Substitutions in a minibinder against a SlyX family protein

The target is a SlyX family protein from an Alphaproteobacteria bacterium.

Target sequence: MPQRWNLAPEERAQMMQIQDRLIELFVDRDELASGGDHHRADELQVEIDELMRQLDDIKSSADAAAISLDPSRVPAAPD

Starting binder sequence: MSAREYLEEILEAIENVLDMDVDPRNYPKFRGIMRFLKSLKEDLKEAAEDSGDPEIEELLRRVERIEKKGREKIEYIEEEMREEERRR

Co-folded model of the target and the binder:
Amino acid sequence: MPQRWNLAPEERAQMMQIQDRLIELFVDRDELASGGDHHRADELQVEIDELMRQLDDIKSSADAAAISLDPSRVPAAPD
Amino acid sequence: MSAREYLEEILEAIENVLDMDVDPRNYPKFRGIMRFLKSLKEDLKEAAEDSGDPEIEELLRRVERIEKKGREKIEYIEEEMREEERRR
């Protein structure tokens, strides 16, 4: 079942772009670490951490927007 | 964010990509995903043997299901590529 309609179309597109980039980074990081290049893998980890924060920000912003439009329909807190 | 939450996010992202329309231009991406899933599966097997943690075993089963779906997607793309070569 898809999630409830709490994302605007542009927010959904941004989330999908972040997810695509995360996949690329996880794949690249794993291969770098397996090849022993832990310095480069750690550099990718920094970008992974930033994108995870951006993903969390999108989810938090969508919940706030839903509250503003219809306060009586506040969804359960994410976690 | 915990390591488990990171894994759940990346596995969700991979599942979303594998559910999208098949596009042969994404073949290298799917191959990379399969290499990552194999590596993750090996790591999770070791962690499960070391700890016996049922949550790690659940993650391992989820990775195995995603891996199967990914293999099916890759086989579909490879068949399409073979048919294009025959039509030349």
């Amino acid at each position: 079942m898809p999630q409830r309609w709490n994302l605007a179309p542009e927010e959904r597109a941004q989330m999908m772009q972040i997810q695509d980039r995360l996949i690329e980074l996880f794949v690249d990081r794993d291969e770098l670490a397996s090849g022993g290049d832990h310095h480069r893998a750690d550099e990718l980890q920094v970008e992974i951490d930033e994108l995870m924060r951006q993903l969390d920000d999108i989810k938090s912003s969508a919940d706030a927007a839903a509250i503003s439009l219809d306060p009586s329909r506040v969804p359960a807190a994410p976690d | 964010m915990s390591a488990r939450e990171y894994l759940e996010e990346i596995l969700e992202a991979i599942e979303n990509v594998l559910d999208m329309d098949v596009d042969p231009r994404n073949y290298p991406k799917f191959r990379g995903i399969m290499r990552f899933l194999k590596s993750l599966k090996e790591d999770l097997k070791e962690a499960a043997e070391d700890s016996g943690d049922p949550e790690i075993e659940e993650l391992l089963r989820r990775v195995e299901r995603i891996e199967k779906k990914g293999r099916e997607k890759i086989e579909y793309i490879e068949e399409e590529m073979r048919e294009e070569e025959r039509r030349r």

All structures and effects on binding here are computed, so treat them as plausible estimates rather than measurements.

The first design puts glutamate in place of the binder's Lys45 and leucine in place of its Ile56, which is predicted to be neutral. Neither position, in helices 2 and 3 respectively, holds a lasting contact with the target before or after. The starting binder remains the template, meaning the best design so far.

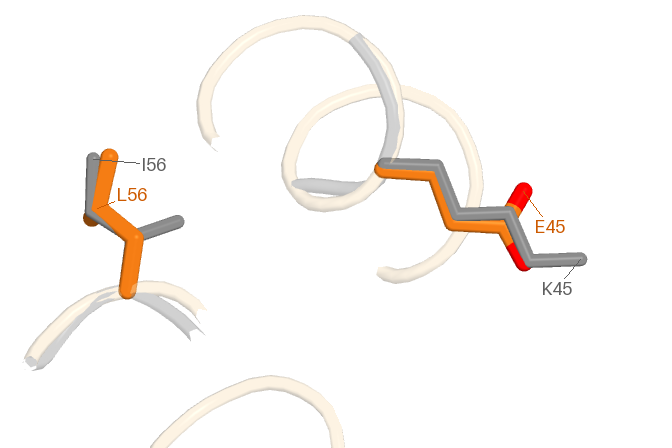
Glu45 and Leu56 in orange over the old side chains in gray, with no target residue (blue in the close-ups) near enough to draw. These views use one predicted model apiece and draw its polar contacts as dashes; a bond that most other predictions lack is treated as absent in the text.

With glutamine in place of Lys29 and valine in place of Ile33, both in binder helix 2, predicted binding is much weaker. The template's Lys29 forms a salt bridge with target Asp20, and its Ile33 rests against target Ile23. Removing a charge and trimming a hydrophobic side chain could each matter, but no reliable binding arrangement emerges to show which.

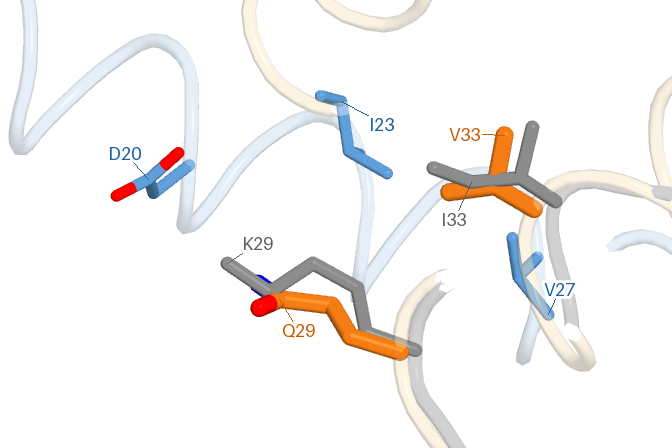
Gln29 and Val33 overlaid on the template's pose, by target Asp20, Ile23 and Val27.

Phenylalanine in place of Tyr6, valine in place of Ile10 and leucine in place of Ile33 are together predicted to be strongly deleterious, leaving the binder's placement uncertain. In helix 1, Tyr6 lies against target Ile48 and Met52 and hydrogen bonds to Asp49, while Ile10 meets target Leu22, Ile23 and Phe26. Phenylalanine lacks the hydroxyl, valine is shorter and leucine branches differently, so these conservative changes may add up to a poor fit.

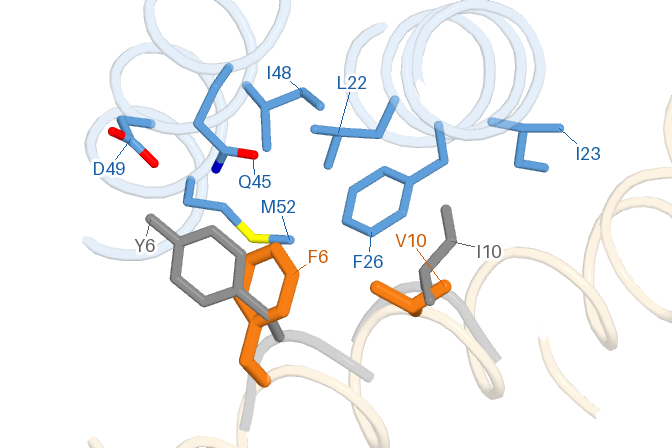
Phe6 and Val10 on the template's pose, near target Leu22, Ile23, Phe26, Ile48, Asp49 and Met52.

Next come aspartate in place of Met20, alanine in place of Glu49 and isoleucine in place of Tyr76. Predicted binding is about unchanged, and the template stays. Binder position 20 gives up its contact with target Met16, which suggests that contact is dispensable. The other two positions have no persistent target contact either way.

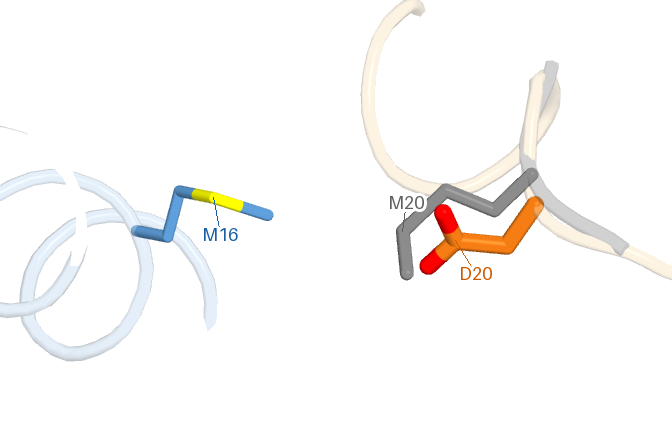
Aspartate replacing binder Met20, beside target Met16.

A design with tyrosine in place of Val17, arginine in place of Asp21 and arginine in place of Lys41 is expected to be a stronger binder. Tyr17 keeps valine's contact with target Ile23. In the loop after helix 1, where Asp21 had no regular partner, Arg21 forms a salt bridge with target Asp20. Binder Lys29 also picks up one with target Glu24, while Arg41 stays out of the interface. A positive charge near these acids plausibly helps, though no substitution is tested alone. All three carry forward into the new template.

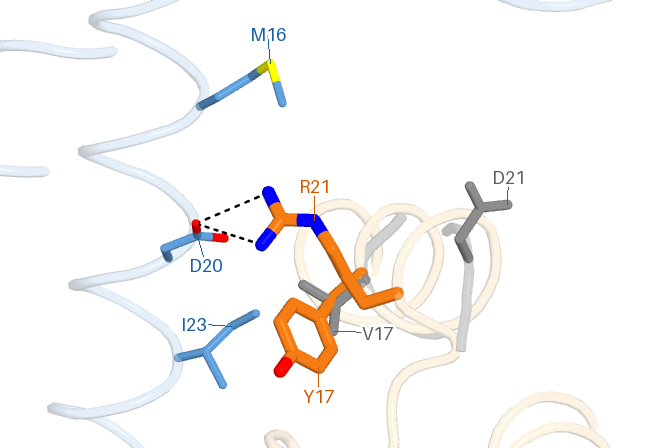
Tyr17 and Arg21 with target Met16, Asp20 and Ile23.

Putting alanine in place of Ile10 and proline in place of Phe36 makes predicted binding far weaker, with no dependable model of the complex. The template's Phe36 covers target Phe26, Val27 and Asp30, so both substitutions strip away hydrophobic bulk around target Phe26. Proline may also distort helix 2.

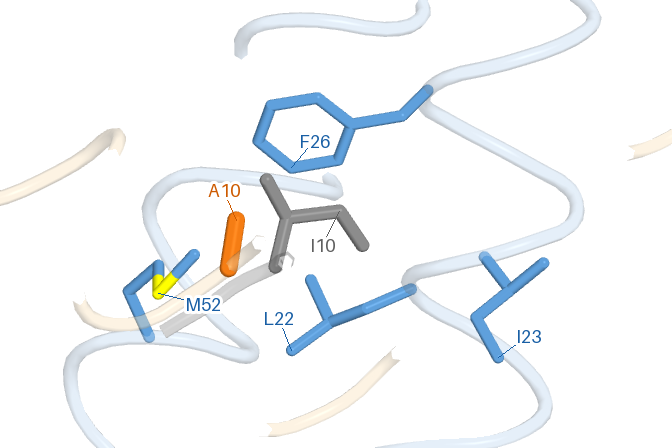
Ala10 on the template's pose, facing target Leu22, Ile23, Phe26 and Met52.

Tryptophan in place of Tyr17 with isoleucine in place of Arg21 is predicted to be deleterious. The larger ring still touches target Ile23 but finds no new partner, and isoleucine cannot pair with target Asp20. A salt bridge from binder Glu12 to target Lys59 disappears too. Lost charge pairing is a reasonable explanation, although tryptophan may contribute.

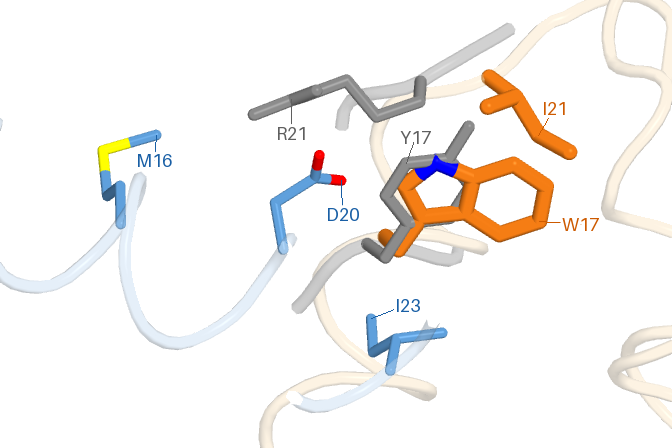
Trp17 and Ile21 next to target Met16, Asp20 and Ile23.

The design with arginine in place of Ile10, aspartate in place of Glu12 and leucine in place of Arg35 is expected to be a much weaker binder, and it cannot be docked with any certainty. Arginine would push a charge into the target's hydrophobic patch. Aspartate has less reach toward target Lys59, and leucine cannot reproduce the salt bridge from Arg35, in helix 2, to target Glu31.

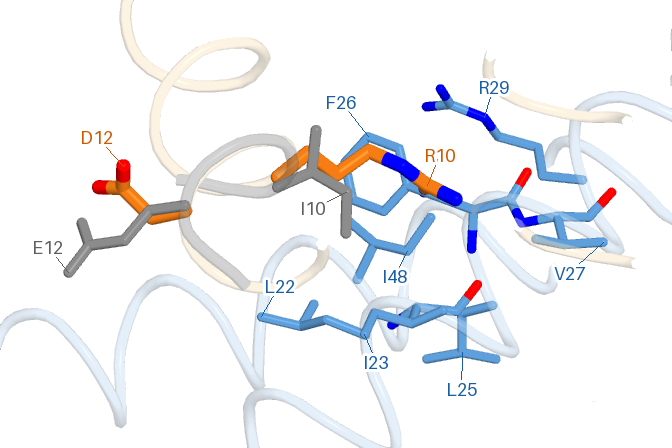
Arg10 and Asp12 on the template's pose, with target residues including Leu22, Ile23, Phe26 and Ile48.

With lysine in place of Ile10 and alanine in place of both Arg35 and Ser39, predicted binding is again far weaker and the pose unresolved. Burying lysine against target Leu22, Ile23 and Phe26 is probably costly. The alanines also remove the groups that link helix 2 to target Glu31 and, through Ser39's hydrogen bond, target Asp30.

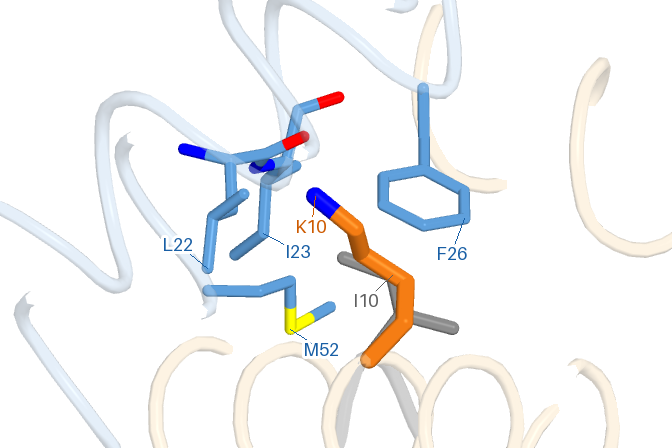
Lys10 on the template's pose, among target Leu22, Ile23, Phe26 and Met52.

Valine in place of both Ile14 and Ile33, plus leucine in place of Phe36, is predicted to be highly deleterious. Val14 still reaches target Ile23, but Val33 only grazes Ile23 and Val27, and Leu36 keeps Phe26 and Asp30 while losing Val27. Binder Ile10 comes away from target Leu22 and Ile23, and binder Tyr6 switches its hydrogen bond from target Asp49 to Gln45. Shrinking these side chains together seems to unsettle the whole hydrophobic face.

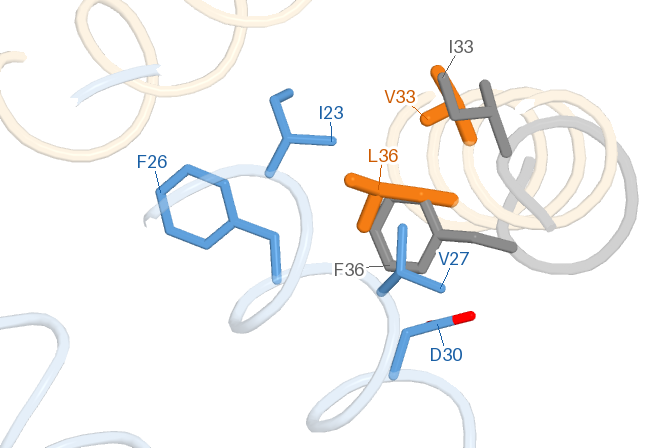
Leu36 and Val33 opposite target Ile23, Phe26, Val27 and Asp30.

Pairing arginine in place of Ile33 with leucine in place of Phe36 leaves predicted binding much weaker, with no trustworthy pose. Arginine brings a charge to the spot that covered target Ile23, and leucine offers less surface than the ring it replaces. Either could loosen helix 2's hold.

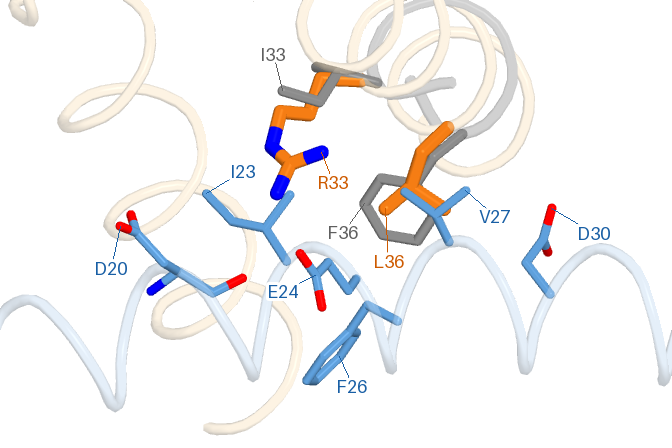
Leu36 and Arg33 on the template's pose, near target Ile23, Glu24, Phe26, Val27 and Asp30.

Methionine in place of Tyr6 and histidine in place of Ile10 give what is expected to be a far weaker binder, whose position on the target is unclear. Methionine cannot supply tyrosine's hydrogen bond to target Asp49, and a polar imidazole probably suits target Leu22, Ile23 and Phe26 poorly.

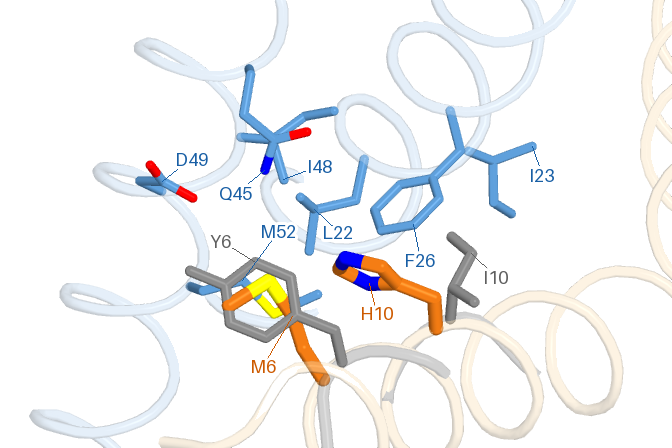
His10 and Met6 on the template's pose, by target Leu22, Ile23, Phe26, Ile48, Asp49 and Met52.

For glutamate in place of Arg21 and tyrosine in place of Arg35, predicted binding is much weaker. The salt bridges to target Asp20 and Glu31 vanish, and neither newcomer finds a partner. Binder Phe36 also loses target Val27, and Ser39 loses target Asp30. The starting binder manages with an acid at position 21, so the disturbance around position 35 may account for much of the drop.

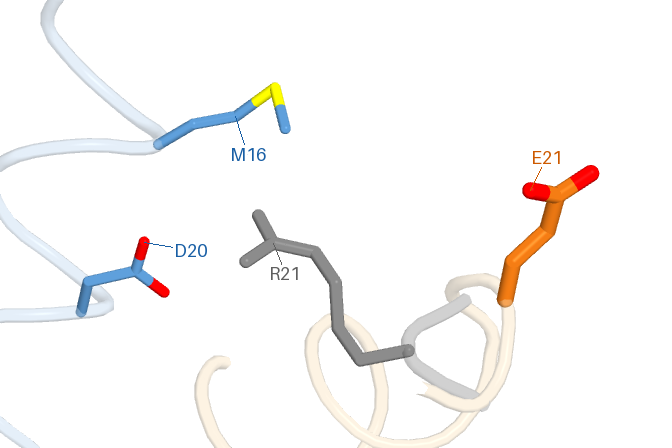
Glu21 near target Met16 and Asp20.

Tyrosine in place of Glu9 with leucine in place of Arg35 is predicted to be strongly deleterious. In helix 1, Glu9 touches target Met52 and pairs with Lys59. Tyrosine trades that salt bridge for contacts with target Leu55 and Asp56, including a hydrogen bond to the latter. Meanwhile Leu35 leaves target Glu31 unpaired, and binder Tyr6, Ile10 and Phe36 lose their links to target Asp49, Leu22 and Val27 respectively. The local gains apparently cannot offset the wider losses.

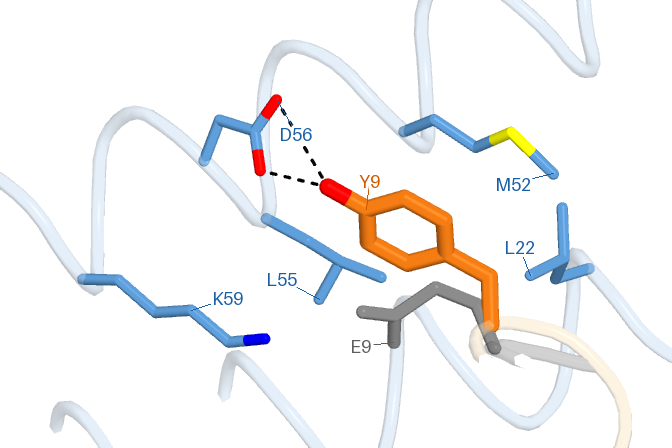
Tyr9 with target Leu22, Met52, Leu55, Asp56 and Lys59.

Combining serine in place of Ala13, leucine in place of Arg21 and tyrosine in place of Gly32 makes predicted binding far weaker and the docking ambiguous. The template's Ala13 sits against target Gln19 and Ile23, and its Gly32 just brushes target Val27, so a hydroxyl or a large ring may not fit there. Leucine also forfeits the charge facing target Asp20.

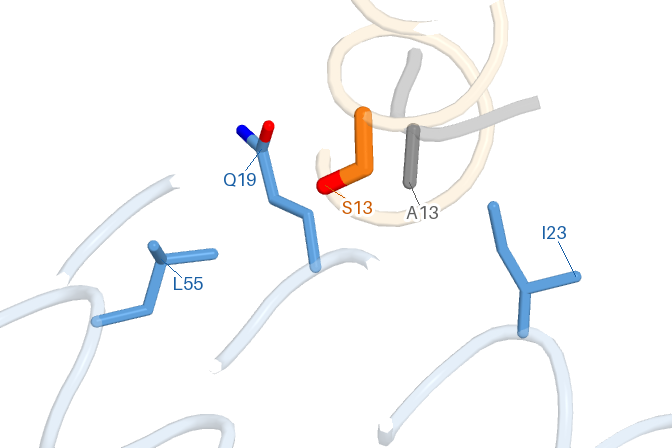
Ser13 alongside target Gln19, Ile23 and Leu55.

With histidine in place of both Tyr6 and Arg21, the design is expected to be a weaker binder. His6 retains target Met52 but loses Ile48 and the hydrogen bond to Asp49, while His21 does not engage target Asp20. Histidine is shorter than either original and mostly uncharged, which may explain both losses.

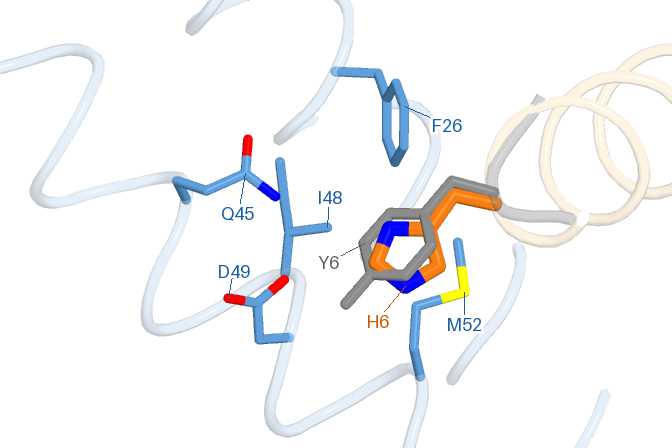
His6 near target Phe26, Gln45, Ile48, Asp49 and Met52.

Valine in place of Ile10, alanine in place of Phe36 and glutamate in place of Ser39 are predicted to be very deleterious. Val10 keeps only target Phe26, and Ala36 no longer reaches target Val27. Glu39 hydrogen bonds to target Ser34 but sits close to the negative Asp30, serine's former partner. The binder's Tyr6 hydrogen bond and Arg35 salt bridge also go. Thinner packing and charge repulsion probably both contribute.

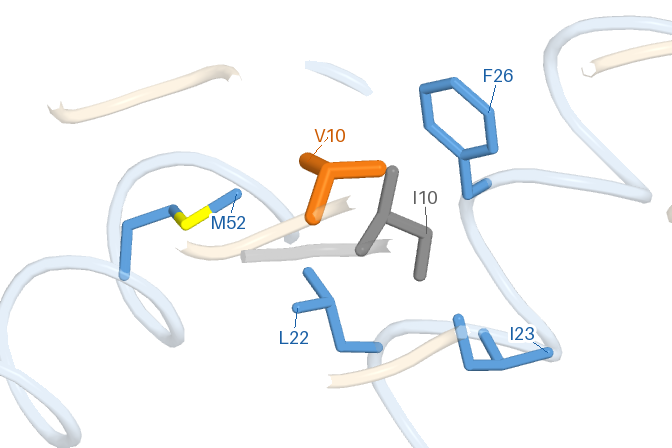
Val10 facing target Leu22, Ile23, Phe26 and Met52.

Predicted binding is much weaker with valine in place of Gly32 and histidine in place of Arg35. Valine makes fuller contact with target Val27, but histidine fails to engage target Glu31, and binder Ser39 loses its hydrogen bond to target Asp30. The added bulk may nudge helix 2 away, or losing arginine may release it.

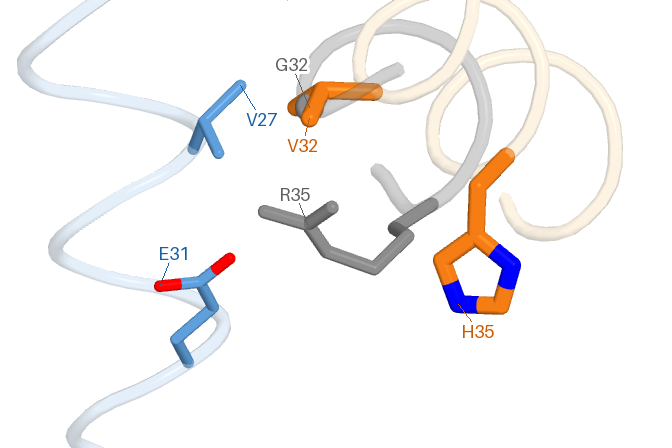
Val32 and His35 across from target Val27 and Glu31.

Serine in place of Met1 together with methionine in place of Lys29 is predicted to be beneficial. At the binder's N terminus, Met1 only skims target Asp56, and serine makes no lasting contact. Met29 lies against target Glu24 instead of forming a salt bridge, and binder Tyr17 gains contact with target Asp20. Better packing may compensate for the charge, though the contacts do not clearly explain the gain. Both substitutions are kept.

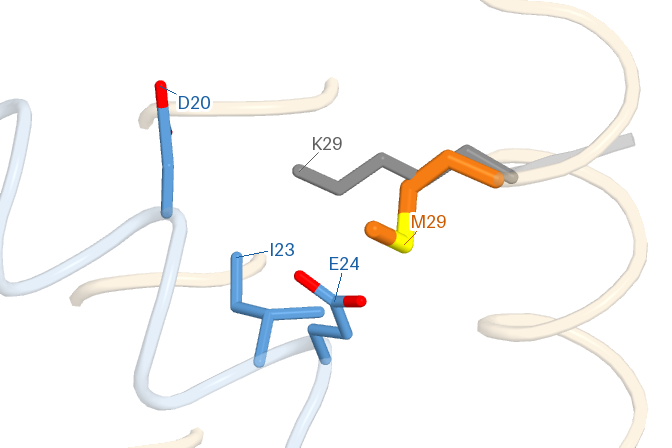
Met29 beside target Asp20, Ile23 and Glu24.

That design, carrying Ser1, Tyr17, Arg21, Met29 and Arg41, is the best overall. It has a confidently modelled interface and stronger predicted binding than the starting binder.

Final binder sequence: SSAREYLEEILEAIENYLDMRVDPRNYPMFRGIMRFLKSLREDLKEAAEDSGDPEIEELLRRVERIEKKGREKIEYIEEEMREEERRR

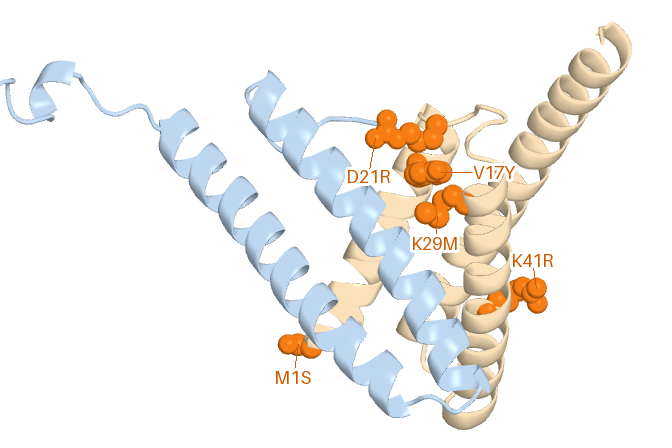
The final complex, with the target pale blue, the binder pale orange and side chains that differ from the start as orange spheres.

Since substitutions always come in groups, the advice for any single position is an inference. The predictions favor well-fitted hydrophobic side chains over target Leu22, Ile23, Phe26 and Val27: isoleucine at binder positions 10, 14 and 33, phenylalanine at 36, and room-saving alanine at 13 and glycine at 32. Tyrosine suits binder position 6, where it covers target Ile48 and Met52 and hydrogen bonds to Asp49, and position 17, beside target Asp20 and Ile23.

Around that core, they favor binder Arg21 facing target Asp20, Arg35 facing Glu31, Ser39 facing Asp30, and Glu9 facing Lys59. Binder position 29 accepts uncharged methionine, and position 20 appears tolerant. The changes to avoid are smaller or charged residues in the hydrophobic core, proline in helix 2, an acid next to target Asp30, and replacement of either interface arginine, all of which accompany weaker predicted binding.